Nanobody design against the plasmid mobilization relaxosome protein MobC from Bacteroidales

Target sequence: MTLTKRISKHGRKPKPEWQRLRNEIKLHLDDGNYAVVKDMAREAGLSLNKFITRAVMGATIRKALTEEEYSMVRSLQGIANNLNQLARCANGMGFDTVASKVDSLLTTTLGLLSKFRM

Starting nanobody, numbered sequentially along the chain: QVQLVESGGGLVQAGDSLRLSCAASGRTNLNLALGWFRQAPGKERERVASIQVVDGITDYADSVKGRFTISRDNAKRTLYLQMNTLKPEDTAVYYCAANDVSFDYYWGQGTQVTVSS

Co-folded model of the target and the binder:
Amino acid sequence: MTLTKRISKHGRKPKPEWQRLRNEIKLHLDDGNYAVVKDMAREAGLSLNKFITRAVMGATIRKALTEEEYSMVRSLQGIANNLNQLARCANGMGFDTVASKVDSLLTTTLGLLSKFRM
Amino acid sequence: QVQLVESGGGLVQAGDSLRLSCAASGRTNLNLALGWFRQAPGKERERVASIQVVDGITDYADSVKGRFTISRDNAKRTLYLQMNTLKPEDTAVYYCAANDVSFDYYWGQGTQVTVSS
Repeated sequence: MTLTKRISKHGRKPKPEWQRLRNEIKLHLDDGNYAVVKDMAREAGLSLNKFITRAVMGATIRKALTEEEYSMVRSLQGIANNLNQLARCANGMGFDTVASKVDSLLTTTLGLLSKFRM
Repeated sequence: QVQLVESGGGLVQAGDSLRLSCAASGRTNLNLALGWFRQAPGKERERVASIQVVDGITDYADSVKGRFTISRDNAKRTLYLQMNTLKPEDTAVYYCAANDVSFDYYWGQGTQVTVSS
């Protein structure tokens, strides 16, 4: 919401102050990437500026894992491999109850790892 | 560790439907996600659809949302891609992929889908 005055009761209203395009960002693209972005904007029926703005505002950028998260992932990967080996052993020996409990733990471990996929 | 074999590709007309299949074998119990990717001539391989193994959460590229559906049959160890309302822009080699606990990707050999106008 802007506190600026309205322009005129007989003319079109100006954009609110917060909607004005005032900020400039300079991008450097190699020739190949520039051609691709220009073609994408043309196919979308947008100016280059509008295309880039819409793409950036809609983009999702994933954060890099912290050191602690990376250590957790490494541990979970080790646990999953060990549980798989135990499940194969239990199945080979006919220990159905043990195999079932190990499979449940493996499923849980896989679920946790799925949240960290790169 | 995981072997993936695609089938179901072919030549179809714009507007037609096609169903791709991917048979999985080997060490499938450590997969985190399964998916379909495609690569058109002269373009980079792009993700089309994916499904998480444990919770079944699906994700689709914007270009195929509402037209393509990923699904799987655990008993048959088979991943499917139902492709409806096909467009010439969907012409590509389609690859089945699996991502395992090591975060490694395993790929099939691909199946060609050609959509003529």

All structures and outcomes here come from computer prediction, and none was measured experimentally.

Round 1. N29R, in CDR1, is predicted to bind more tightly than the starting design. The asparagine hydrogen-bonds to target N84. Arginine instead lies against N84 and reaches target D103 to form a salt bridge, while the nanobody settles into a different position. The added charge pairing plausibly helps, and this variant becomes the baseline.

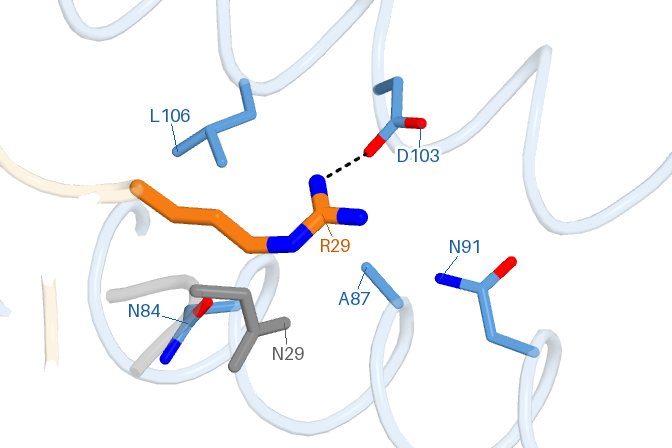
N29R near target N84, A87, D103 and L106, with the old side chain gray, the new one orange and target residues blue. Dashes in these pictures mark polar contacts in a single prediction; some don't hold up in repeat predictions, and the text doesn't count them.

Round 2. L32R, also in CDR1, is expected to reduce affinity sharply. The leucine rests against target L110, L113 and R117, whereas the arginine variant cannot be placed reliably on the target. A positive charge probably fits poorly beside two leucines and another arginine. The baseline keeps L32.

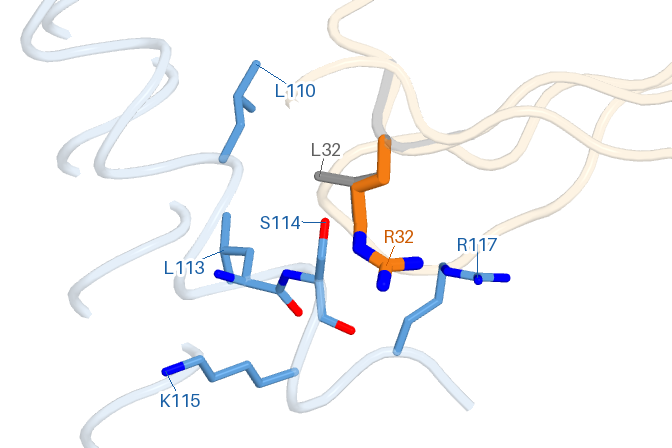
L32R overlaid on the earlier pose, near target L110, L113 and R117.

Round 3. With R27S+N31W in CDR1, the nanobody is predicted to bind more weakly. Binder R27 only grazes target N81 and N84, and binder N31 grazes target L110, yet replacing both leaves the binding mode uncertain. Such light contacts do not explain the loss, and neither mutation is kept.

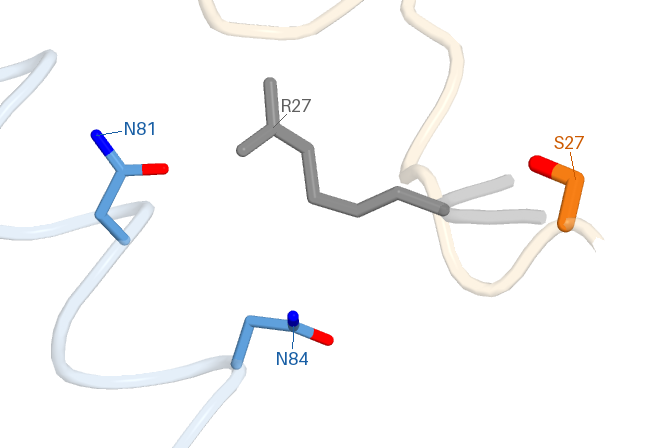
R27S overlaid on the earlier pose, near target N81 and N84.

Round 4. S102N, in CDR3, is expected to enhance affinity. Serine and asparagine both just brush target Q77, so the direct contacts offer no explanation, although the nanobody does move on the target. N102 joins the baseline.

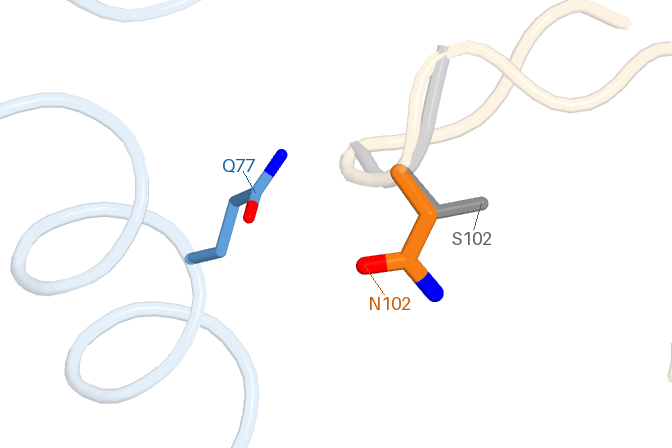
S102N beside target Q77.

Round 5. For N102T, the prediction is weaker binding. Threonine skims target Q77 as asparagine does, and binder F103 gains a contact with target L113. Nothing here accounts for the decline, and N102 stays.

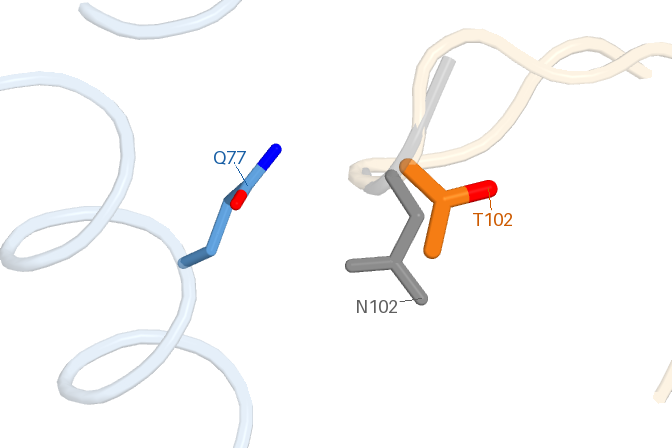
N102T beside target Q77.

Round 6. N31L+V54S, spanning CDR1 and CDR2, is predicted to bind more tightly. Position 31 remains marginal to target L110. At 54, valine covers target T107, L110 and G111, while the smaller serine meets only L110. Elsewhere, binder R29 picks up target A87 and binder Q52 picks up target S114. Less bulk at 54 may let neighboring residues seat better, but the two effects cannot be separated. Both mutations carry forward.

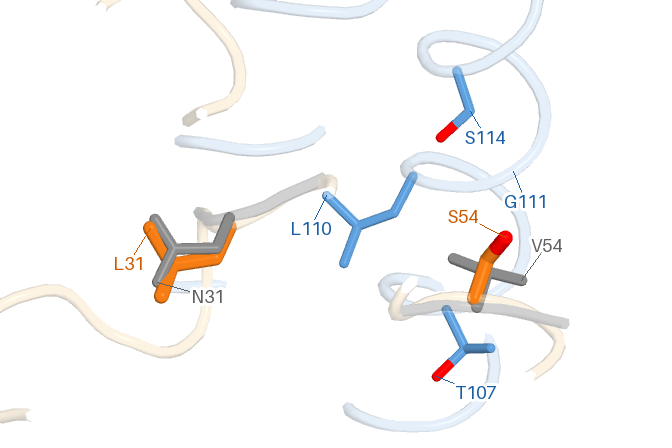
V54S and N31L near target T107, L110, G111 and S114, with the old binder overlaid on the new pose.

Round 7. N102K is expected to reduce affinity. Asparagine lightly touches target G58 and Q77, and lysine only Q77. The nanobody repositions and its Q52 leaves target S114, which may contribute. Asparagine remains in the baseline, though why it outperforms serine, threonine and lysine is unclear.

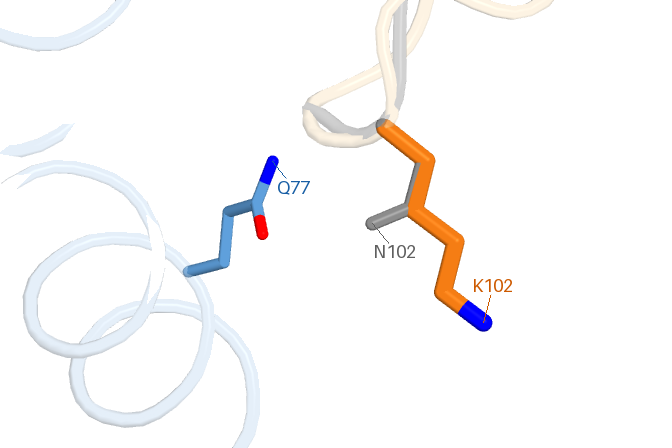
N102K beside target Q77, with the old binder overlaid on the new pose.

Round 8. The pair R29T+S54V is predicted to bind much more weakly. Threonine hydrogen-bonds to target N84 but gives up arginine's salt bridge to target D103 and its contacts with A87 and L106. Valine recovers target T107 and G111. In the altered pose, binder Q52 loses target S114, while framework residues F37 and E44 meet target A35 and Y34, respectively. The added contacts evidently do not compensate, and the loss cannot be assigned to either mutation. Both are discarded.

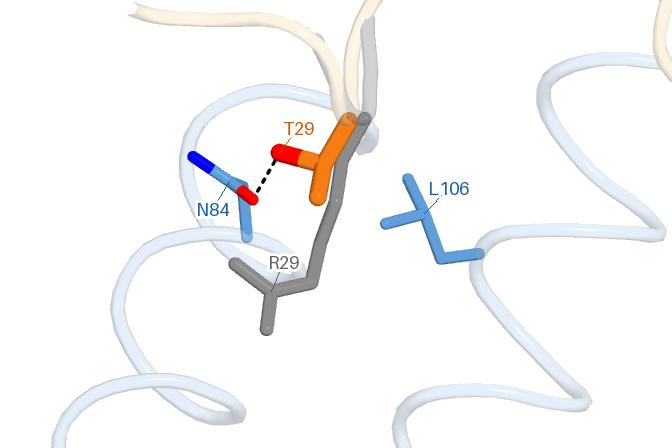
R29T near target N84 and L106, with the old binder overlaid on the new pose.

Round 9. R27L+L30S, both in CDR1, is expected to reduce affinity greatly. Binder R27 makes only a glancing contact with target N81, but binder L30 sits against target A80, N81 and N84. The variant has no dependable modelled placement. Losing the leucine's nonpolar bulk is a plausible cause, though untested alone. The baseline stands.

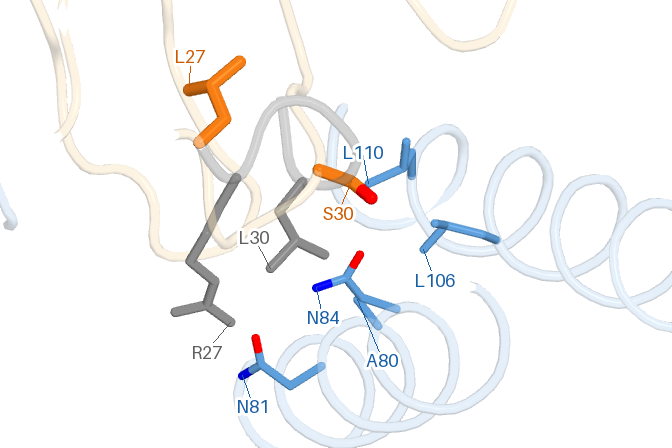
R27L+L30S overlaid on the earlier pose, near target A80, N81 and N84.

Round 10. Q52Y, in CDR2, is predicted to bind more weakly. Tyrosine retains glutamine's contact with target S114, but binder L32 and N99 both lose target R117, and binder F103 trades target F116 for M118. The ring may disturb the arrangement around R117, and it is not adopted.

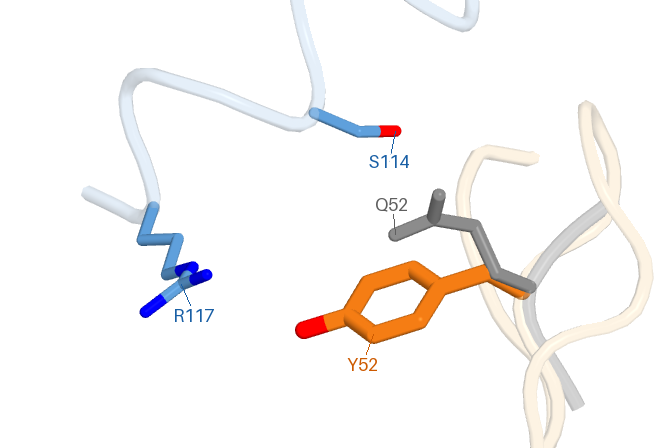
Q52Y near target S114 and R117.

Round 11. With N99W in CDR3, affinity is expected to fall. Asparagine hydrogen-bonds to target R117, whereas tryptophan finds no lasting partner. Binder L32 and F103 also lose R117, suggesting that a hydrogen-bond acceptor at 99 helps hold this flexible side chain in place. The baseline is unchanged.

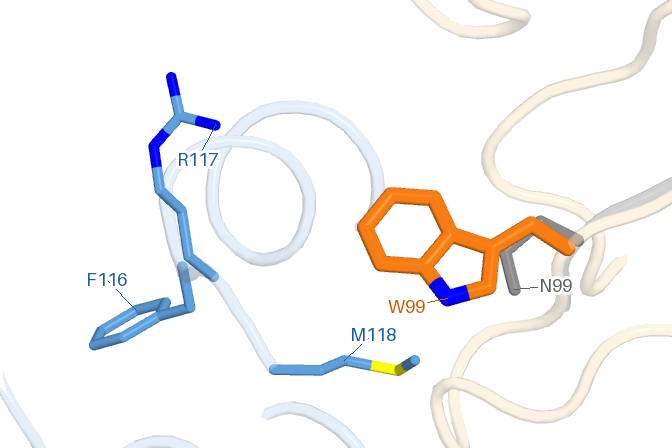
N99W near target F116, R117 and M118.

Round 12. Q52M+N99Y is predicted to bind more weakly. Methionine loosens the contact with target S114, and tyrosine exchanges the hydrogen bond to target R117 for a faint touch on M118. Binder L32 and F103 lose R117, and F103 again trades target F116 for M118. These less polar replacements seem poorly suited to engaging the arginine, and neither is retained.

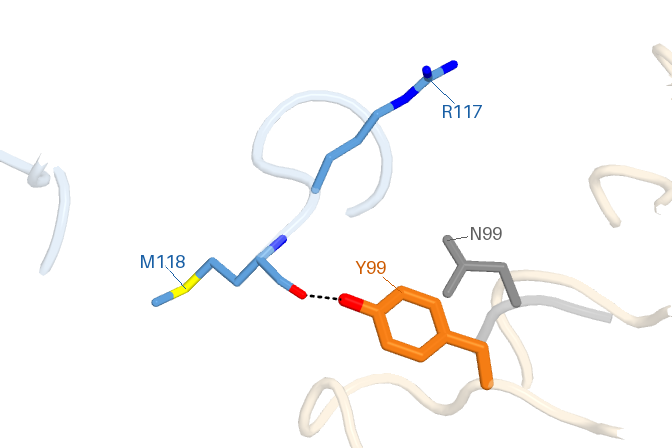
N99Y near target R117 and M118.

Round 13. Q52E+N99E is expected to enhance affinity. Position 52 switches from contact with target S114 to a salt bridge with target R117. At 99, the hydrogen bond to R117 becomes a second salt bridge, with side-chain packing as well. The nanobody shifts and its L32 loses R117. Two carboxylates around one positive charge offer a likely explanation, and the pair enters the baseline together.

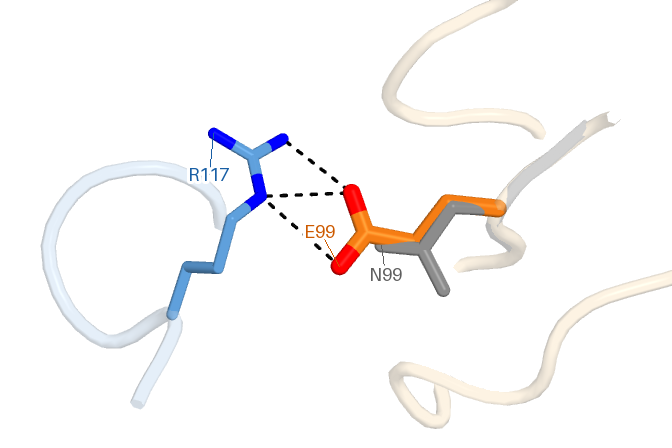
N99E beside target R117.

Round 14. For E52W, the model predicts much weaker binding. Tryptophan leans on target S114 but forfeits the salt bridge to R117, and in the changed pose binder F103 loses target F116. As with tyrosine, an aromatic ring appears ill suited here, now with lost charge pairing too. E52 stays.

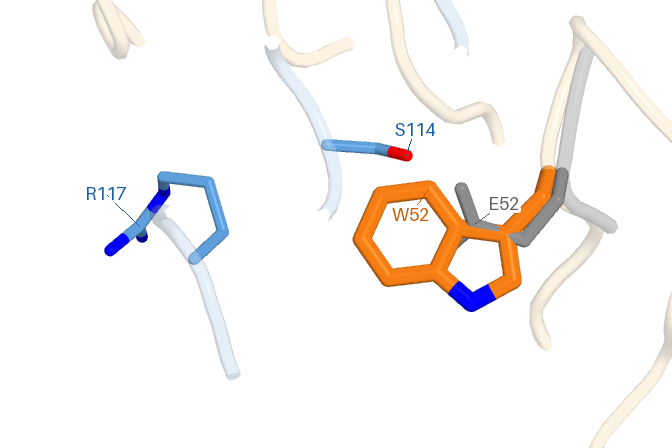
E52W near target S114 and R117.

Round 15. E99R is predicted to bind more weakly. The salt bridge and packing with target R117 give way to a hydrogen bond with the backbone of target M118. The nanobody moves, and its F103 also swaps R117 for M118. Repulsion between the two arginines probably contributes, and the baseline keeps E99.

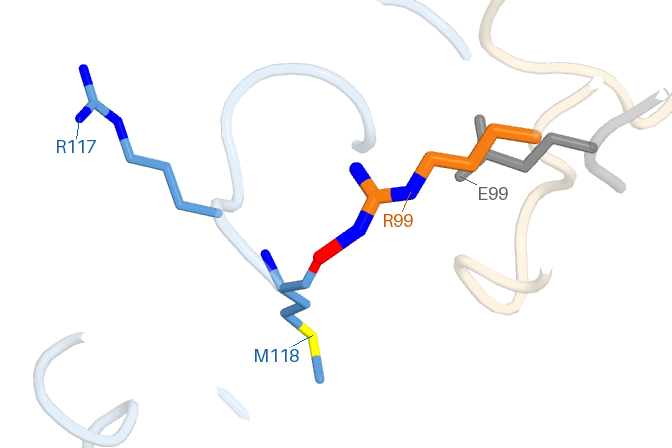
E99R near target R117 and M118.

Round 16. V101D, in CDR3, is expected to reduce affinity. The backbone hydrogen bond to target Q77 survives, but valine's nonpolar contact with target L113 disappears. Binder L30 also loses target N81, and binder S54 loses target L110. A carboxylate is likely a poor neighbor for L113, and V101 is retained.

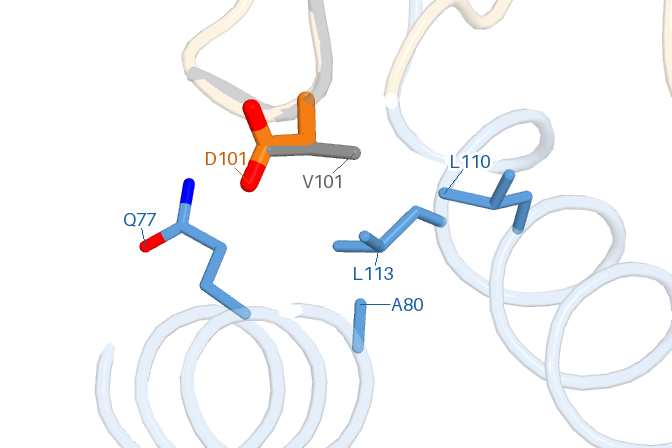
V101D near target Q77, A80, L110 and L113.

Round 17. With L30I+F103E, binding is predicted to be far weaker. In the baseline, L30 meets target A80, N81 and N84, and F103 nestles among target V73, L113, F116 and R117. The variant yields no trustworthy complex. Placing a charge in that largely hydrophobic patch is the likelier cause, although isoleucine's different branching may also matter. Neither mutation is kept.

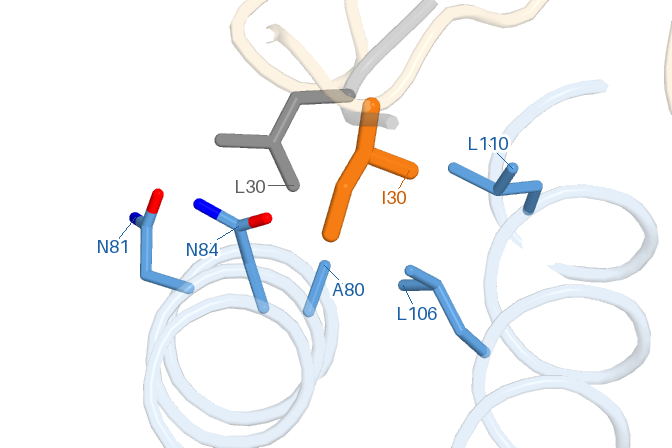
L30I overlaid on the earlier pose, near target A80, N81 and N84.

Round 18. L31I is expected to leave affinity essentially unchanged. Both side chains only skim target L110, consistent with a peripheral position that tolerates this conservative swap. L31 remains.

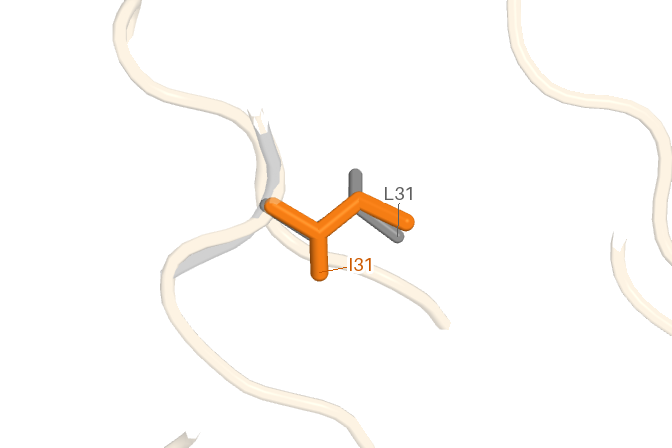
L31I, with no target residue close enough to be drawn.

Round 19. R29S+E52Q is predicted to bind about as tightly as the baseline. Serine hydrogen-bonds to target N84, giving up A87, L106 and the salt bridge to D103. Glutamine touches target S114 and hydrogen-bonds to R117 in place of the salt bridge. Binder L32 regains target R117, while binder L30 loses target N81. Hydrogen bonds can apparently stand in for these two salt bridges in this background, where E99 is still present. The baseline does not change.

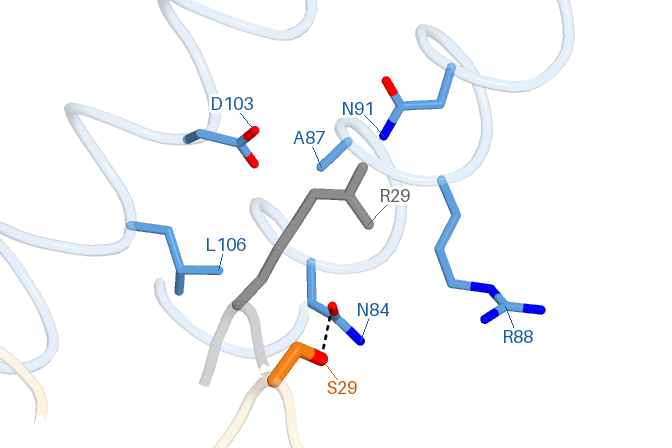
R29S near target N84, A87, D103 and L106.

The best design is the one from round 13, carrying N29R+N31L+Q52E+V54S+N99E+S102N, and it is predicted to bind much more tightly than the start, with a confidently modelled interface.

Final sequence: QVQLVESGGGLVQAGDSLRLSCAASGRTRLLLALGWFRQAPGKERERVASIEVSDGITDYADSVKGRFTISRDNAKRTLYLQMNTLKPEDTAVYYCAAEDVNFDYYWGQGTQVTVSS

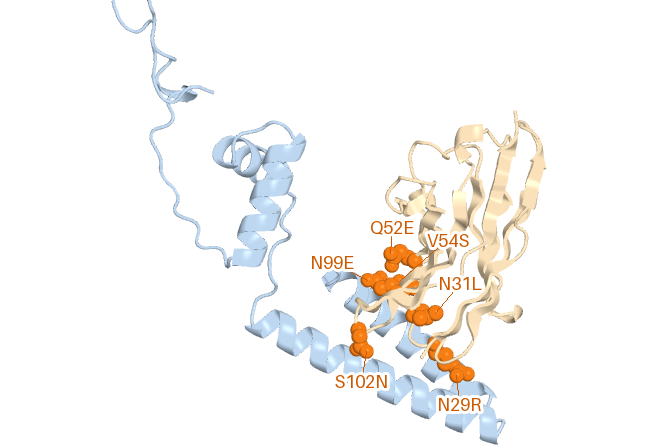
The whole final complex, with the target pale blue, the binder pale orange and side chains that differ from the start as orange spheres.

The predictions favor a binder that combines nonpolar contacts along the target's helices with polar partners at the edges. Binder L30 covers target A80, N81 and N84, binder L32 meets target L110, and binder V101 touches target L113 while its backbone hydrogen-bonds to Q77. Binder F103 fills the patch formed by target V73, L113, F116 and R117. These positions are best kept hydrophobic: charges at 32 and 101 are expected to reduce affinity, and the evidence for 30 and 103 comes from paired mutations.

For target R117, the predictions favor glutamate at binder position 99 and glutamate or glutamine at 52. They disfavor aromatic rings at either position and arginine at 99. Arginine at binder position 29 pairs with target D103, though serine performs comparably when combined with Q52. Asparagine is the preferred residue tested at 102, for reasons the contacts do not reveal, and the small serine at 54 is favored, though only tested alongside other mutations.